# Fitting a nanobody to the ribosomal silencing factor RsfS

How do you cover a greasy surface without stranding the charges around it? That is the problem posed by this site on RsfS, a ribosomal silencing factor from Verrucomicrobiota. Aromatic and aliphatic side chains lie among acids and backbone groups, which need new partners if a binder displaces their water.

Our target is: MANKPTRSHDPETLRVLSAIRAALEDKKAEDIVMLDVGEKSSITNYLVLATGTSEPHLRALRIEVDRVLDETGTEILGRDAEPGSGWVVVDAFDIMVHVFLPEMRAHYQIERLWGDAAALSAEEVGASLR

Our starting nanobody is: QVQLVESGGGLVQAGGSLRLSCAASGRTAGILSMGWFRQAPGKEREFVAAITRSGGSTYYADSVKGRFTISRDNAKNTVYLQMNSLKPEDTAVYYCAAGLILSERRFTPENVLYWGQGTQVTVSS

Here is the predicted structure of the unmutated complex.
Amino acid sequence: MANKPTRSHDPETLRVLSAIRAALEDKKAEDIVMLDVGEKSSITNYLVLATGTSEPHLRALRIEVDRVLDETGTEILGRDAEPGSGWVVVDAFDIMVHVFLPEMRAHYQIERLWGDAAALSAEEVGASLR
Amino acid sequence: QVQLVESGGGLVQAGGSLRLSCAASGRTAGILSMGWFRQAPGKEREFVAAITRSGGSTYYADSVKGRFTISRDNAKNTVYLQMNSLKPEDTAVYYCAAGLILSERRFTPENVLYWGQGTQVTVSS
Repeated sequence: MANKPTRSHDPETLRVLSAIRAALEDKKAEDIVMLDVGEKSSITNYLVLATGTSEPHLRALRIEVDRVLDETGTEILGRDAEPGSGWVVVDAFDIMVHVFLPEMRAHYQIERLWGDAAALSAEEVGASLR
Repeated sequence: QVQLVESGGGLVQAGGSLRLSCAASGRTAGILSMGWFRQAPGKEREFVAAITRSGGSTYYADSVKGRFTISRDNAKNTVYLQMNSLKPEDTAVYYCAAGLILSERRFTPENVLYWGQGTQVTVSS
């Protein structure tokens, strides 16, 4: 099995990230953050974090993420999307997407695990789509 | 930090049952998927079973499917491994393992963030 990419921003992965961001923005997710964690994590290369306002909103956001991953041909390795949990995760190997209710995001502060990870801007991700 | 404490190991006759517990403590314990690895003397540590943080997905090594059941109590941040129809081949140190967002393919030793100290299971013939 090939090792996950380290350091380079694979153009196809950036396209998937851009599509995920756009879908989350379209569905009014809040506080969308994308982190390059490839140097800090053995598990994945990119984290996408977002906040939804209610359990139905989390479900809608997860459905949109699933749609993007399906449309881009990106394999989903696993999910944790139990209703009522306040937190949804989609594992797409090079990308992990986390969507939280605000209280769960504030409580766990998962992005602190990678403190200095480089945030990706919308421009960086959008450029790969052109 | 997260600490993992296993309990429930022991000596049992072949065909018997044991139930292992692993209690996780620490502020971020509630975000972890958890599972079990085992290591027999002279062998590599091998995957046994895993459960996602919410309990919505479970995964098993082929060698234990149908005999072992993993479950969790999120109020206690505790996972359980019910081991039925035990065989001498199941003899090993069982290690609780925890990590972020683990699928079956990701629940490998190098992706584990926290390990327990292990509990011995011995199955006599």

All structures and binding effects here come from computation, with nothing measured. Numbering runs sequentially along each chain, without an antibody scheme.

At the outset, the binder's CDR1 sets Ile31 against the target's Trp87 and Tyr108, while CDR2 pairs Arg53 with the target's Asp80. CDR3 stretches from a hydrophobic helical patch to the target's Glu75 and Asp91. Each variant is built on, and compared with, the current lead, our best design so far.

## Arg106Asn

We begin in CDR3 with Arg106Asn, which is predicted to be harmful. The arginine forms a salt bridge with the target's Asp91, and lies against Ile43 and Phe93 while hydrogen bonding to their backbone. The variant cannot be placed reliably, but a short, uncharged amide probably cannot do all those jobs.

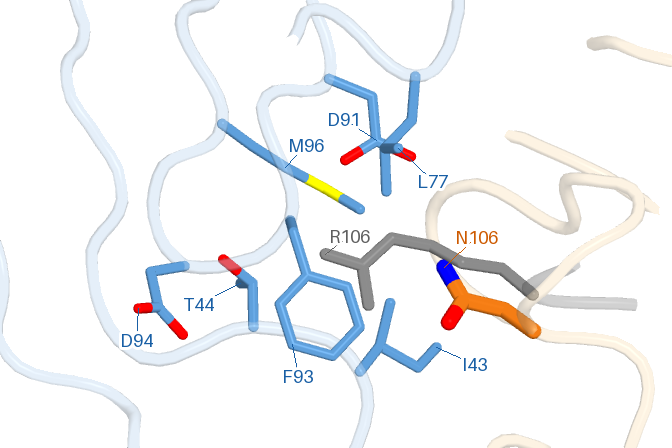
Arg106Asn, with the old side chain gray, the new one orange, and target residues including Ile43, Asp91 and Phe93 blue. Throughout, dashed lines are the polar contacts of just the one model drawn; only those that persist from model to model count as bonds in the text.

## Leu100Ile

Leu100Ile is predicted to be deleterious. This CDR3 leucine nestles against the target's helical Ile110, Leu113 and Trp114. Branching nearer the backbone may spoil that fit, although we have no dependable pose to check.

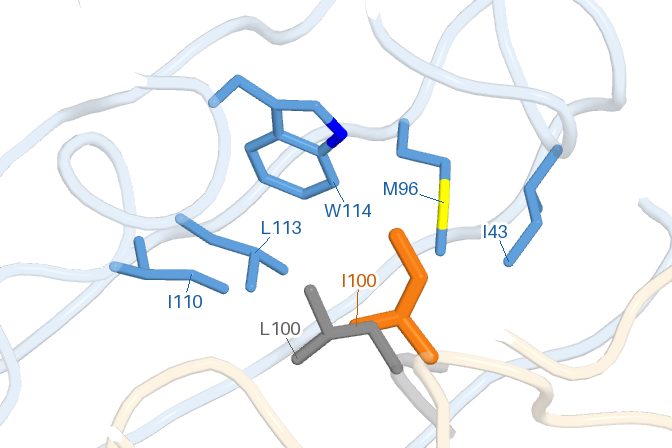
Leu100Ile beside target residues Ile110, Leu113 and Trp114.

## Arg106Tyr

For Arg106Tyr, the predicted effect is harmful. The binding geometry becomes uncertain. Tyrosine offers bulk and a hydrogen-bonding group, but like asparagine it presumably misses the charge that complements the target's Asp91.

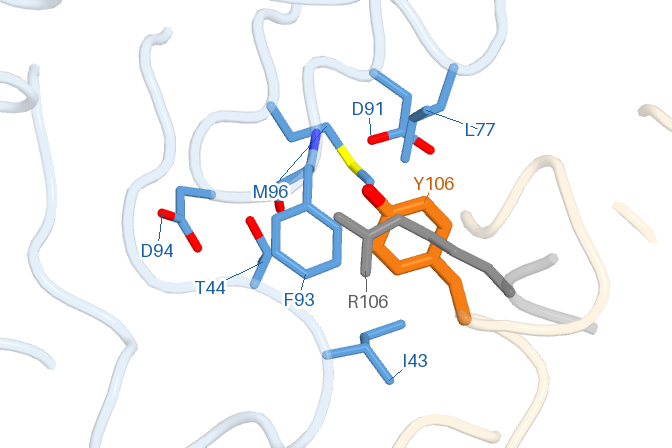
Arg106Tyr among target residues Ile43, Asp91 and Phe93.

## Ile101Val

Trimming a CDR3 side chain with Ile101Val is predicted to be neutral, so we keep the starting design. Isoleucine has no consistent partner, whereas valine meets the target's Ile43. Meanwhile, the binder's Leu32 gains packing as Ile31 and Arg106 lose some, and these shifts may cancel.

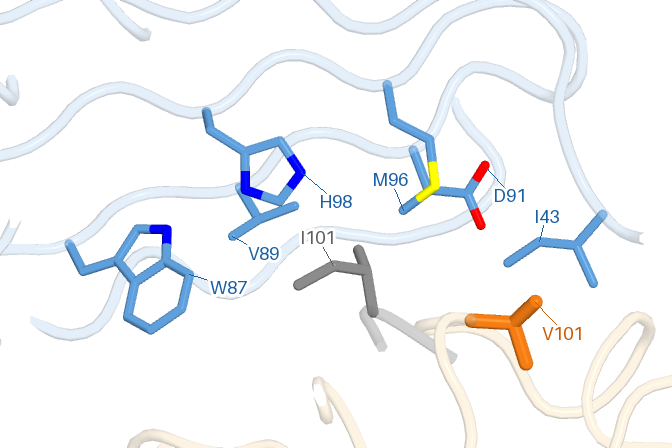
Ile101Val with target residues Ile43, Val89 and Met96.

## Ala29Ser/Glu104Pro

Together, Ala29Ser/Glu104Pro are predicted to be deleterious. Neither original residue, in CDR1 and CDR3 respectively, steadily touches the target, and the variant's placement is unclear, so contacts offer no explanation. Proline could constrain the loop, but either change might be responsible.

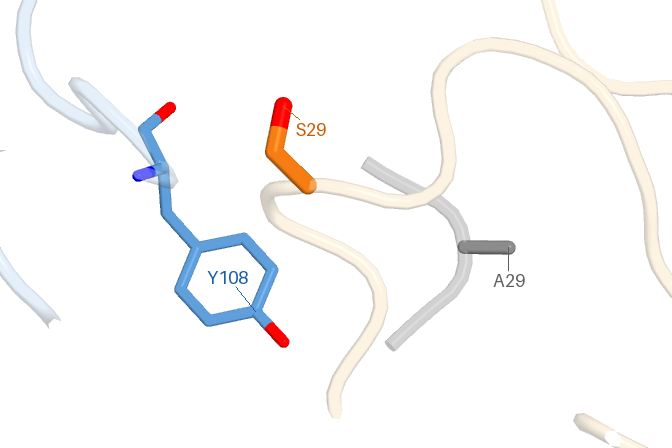
Ala29Ser near the target's Tyr108, with the variant overlaid on the earlier pose.

## Gly56Lys/Arg106Tyr

The pair Gly56Lys/Arg106Tyr is predicted to be harmful. Gly56, in CDR2, only grazes the target's Glu82, and no trustworthy pose shows where lysine would go. Since Arg106Tyr is unfavorable alone, we can say only that the lysine fails to rescue it.

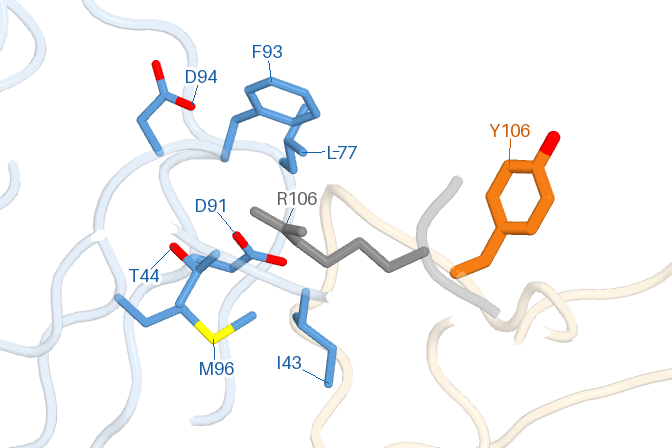
Arg106Tyr superimposed on the earlier pose, near target residues Ile43, Asp91 and Phe93.

## Ile31Thr

In CDR1, Ile31Thr is predicted to be deleterious. Isoleucine rests on the rings of the target's Trp87 and Tyr108. The smaller, more polar threonine likely suits that surface less well, though its own contacts remain unresolved.

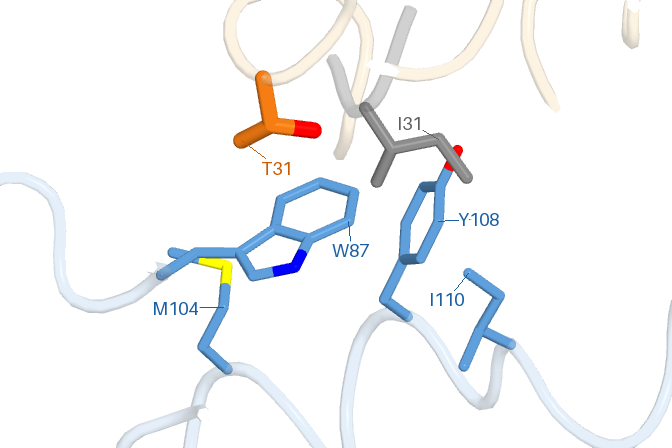
Ile31Thr beside target residues Trp87 and Tyr108.

## Leu100Phe

Leu100Phe is predicted to be harmless, but brings no advantage and is left behind. The ring keeps the target's Leu113 and Trp114 while trading Ile110 for Ile43, and CDR1 packing passes from Ile31 to Ala29 and Leu32. Recalling isoleucine here, we might infer that extra bulk is easier to accommodate than early branching.

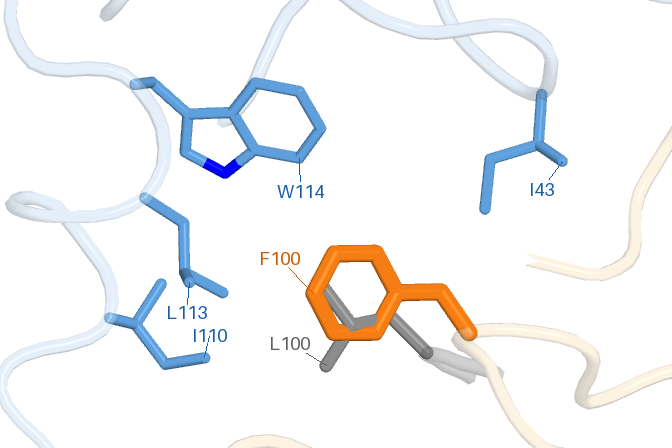
Leu100Phe with target residues Ile43, Ile110, Leu113 and Trp114.

## Ile101Ala/Leu102Ile

The CDR3 pair Ile101Ala/Leu102Ile is predicted to be beneficial and becomes the current lead. Neither original residue has a steady contact. Now Ala101 just brushes the target's Ile43, while Ile102 lies across the strand residues Arg79, Val89, Asp91 and Met96.

The binder also shifts: Ala29 and Leu32 take over packing from Ile31, and Arg53 loses its salt bridge to the target's Asp80. Covering the strands plausibly outweighs those losses, but we cannot separate the two changes.

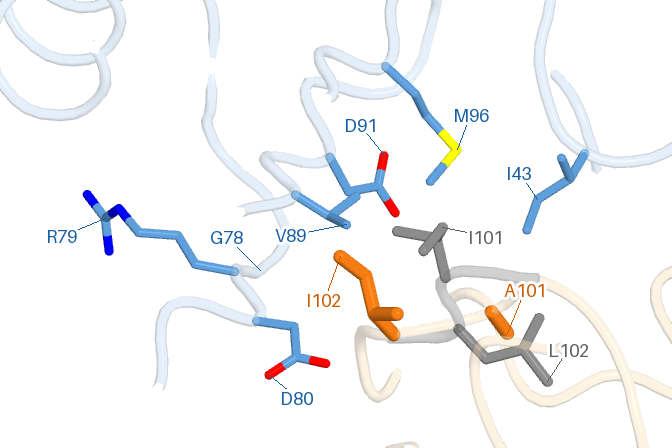
Ile101Ala/Leu102Ile with target residues Ile43, Arg79, Val89, Asp91 and Met96.

## Ala29Trp/Asn111Leu

On this background, Ala29Trp/Asn111Leu is predicted to be harmful. Ala29 touches the target's Tyr108, and Asn111, in CDR3, touches its Ile43. Tryptophan might crowd the interface, or leucine might remove a useful polar group; without a reliable pose, both remain guesses.

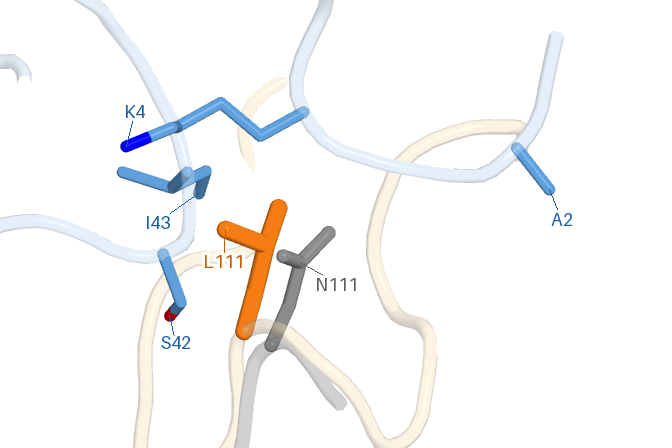
Asn111Leu overlaid on the earlier pose, near target residues Ser42 and Ile43.

## Ile102His/Asn111Trp

Ile102His/Asn111Trp is predicted to be strongly deleterious. It puts a polar ring where isoleucine covers the target's Val89 and Met96, and a bulky one where asparagine meets Ile43. No convincing arrangement emerges, and either change could be disrupting the fit.

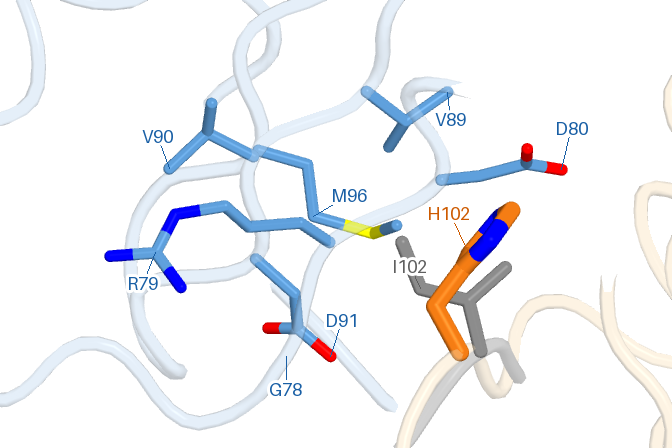
Ile102His among target residues Arg79, Val89, Asp91 and Met96.

## Leu32Phe

Back in CDR1, Leu32Phe is predicted to be helpful, and we carry it forward. Leucine contacts the target's Trp87 and Val89, whereas phenylalanine reaches Leu113. The binder's Ile31 also returns to the target's Trp87 and Tyr108 as Ala29 withdraws, so the benefit may come from reseating the loop.

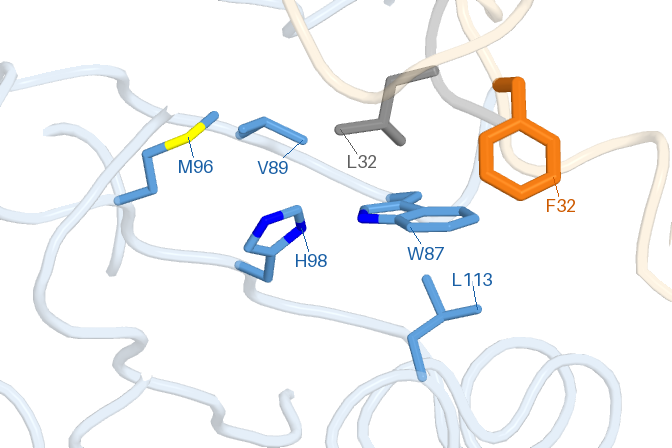
Leu32Phe with target residues Trp87, Val89 and Leu113.

## Ala29Ser/Ser103Gly

The combination Ala29Ser/Ser103Gly is predicted to be deleterious. Position 29 has no steady partner before or after. Ser103, in CDR3, leans on the target's Leu77 and hydrogen bonds to Asp91, and glycine does neither. That loss could matter, but this pair cannot establish it.

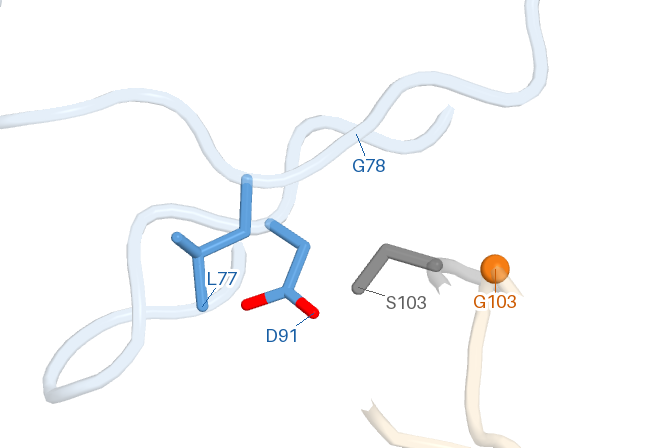
Ser103Gly beside target residues Leu77, Gly78 and Asp91.

## Ala29Ser

Alone, Ala29Ser is predicted to be severely harmful. Serine gains contact with the target's Tyr108, while the binder's Asn111 loses its hydrogen bond to the target's Ser42. These small differences hardly explain so large an effect. The result does caution us against blaming glycine or proline for the earlier pairs containing this change.

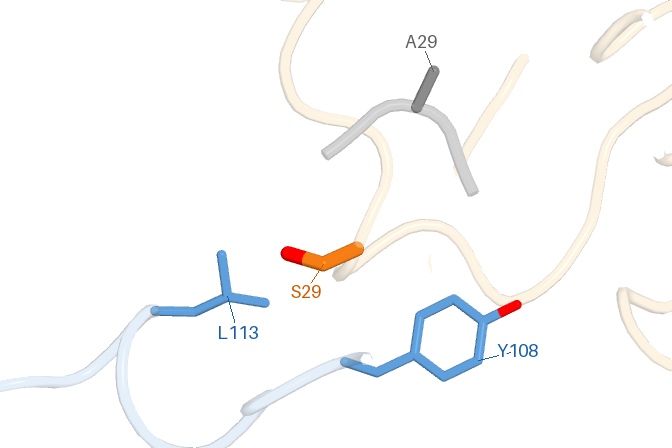
Ala29Ser near target residues Tyr108 and Leu113, with the old binder overlaid on the new pose.

## Ile31Leu

Ile31Leu is predicted to be beneficial, and it joins the current lead. Leucine keeps the target's Trp87 and Tyr108 and exchanges Leu113 for Ile110. Nearby, the backbone of the binder's Arg27 gains a hydrogen bond to the target's His107. Unlike threonine, leucine preserves the hydrophobic bulk, and its shape seems to seat CDR1 better.

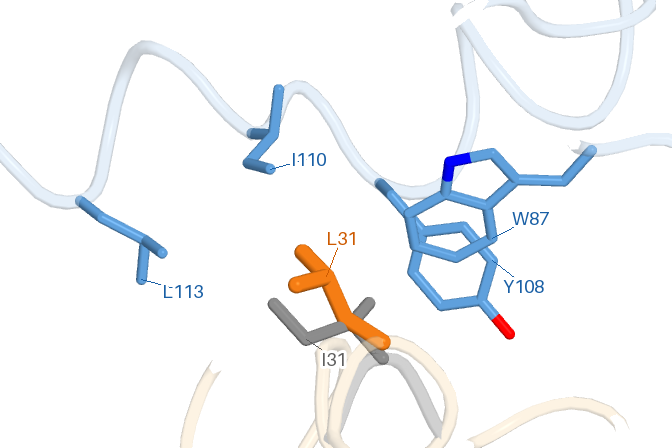
Ile31Leu among target residues Trp87, Tyr108, Ile110 and Leu113.

## Phe32Leu

The reversal Phe32Leu is predicted to be harmful, so phenylalanine stays. Its ring touches the target's Leu113, while leucine finds no lasting partner. The binder's Thr28 picks up that contact, but Arg27 loses its new backbone hydrogen bond. Again, the ring appears to help position the loop.

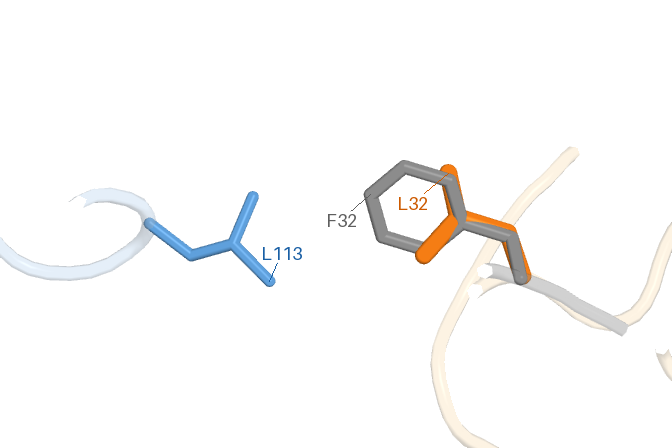
Phe32Leu beside the target's Leu113.

## Ile31Leu/Leu32Phe/Ile101Ala/Leu102Ile

The best design overall carries Ile31Leu/Leu32Phe/Ile101Ala/Leu102Ile. Together these changes are predicted to be highly beneficial relative to the start, although confidence in the modelled interface is moderate.

Its sequence is: QVQLVESGGGLVQAGGSLRLSCAASGRTAGLFSMGWFRQAPGKEREFVAAITRSGGSTYYADSVKGRFTISRDNAKNTVYLQMNSLKPEDTAVYYCAAGLAISERRFTPENVLYWGQGTQVTVSS

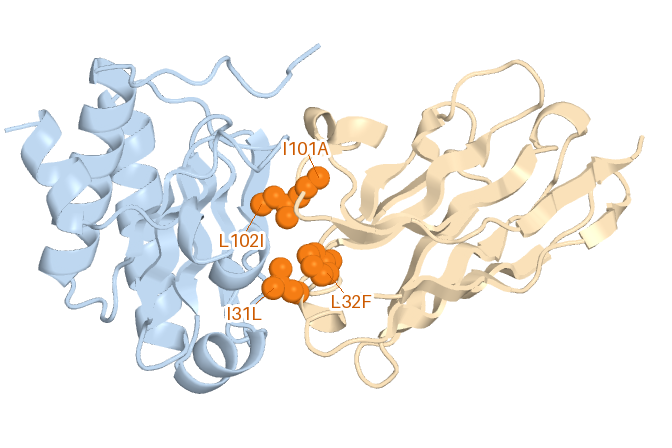
The final complex, with the target pale blue, the binder pale orange, and side chains that differ from the start as orange spheres.

So what does RsfS want from a binder? The predictions favor well-shaped hydrophobic side chains: leucine at 31 against the target's Trp87 and Tyr108, phenylalanine at 32 against Leu113, and leucine at 100 against Trp114, with phenylalanine tolerated there. They also favor isoleucine at 102 over the target's strands, accompanied by alanine at 101.

Among polar residues, the clearest preference is for arginine at 106, which meets both the target's Asp91 and nearby backbone. The binder's Arg27, Arg53, Ser54, Ser103, Arg105, Glu110 and Asn111 supply further modelled polar contacts, though none is tested alone.

The predictions discourage removing the charge at 106, placing threonine at 31 or isoleucine at 100, and replacing alanine with serine at 29. Above all, they favor attention to shape, because on this surface even leucine and isoleucine are not interchangeable.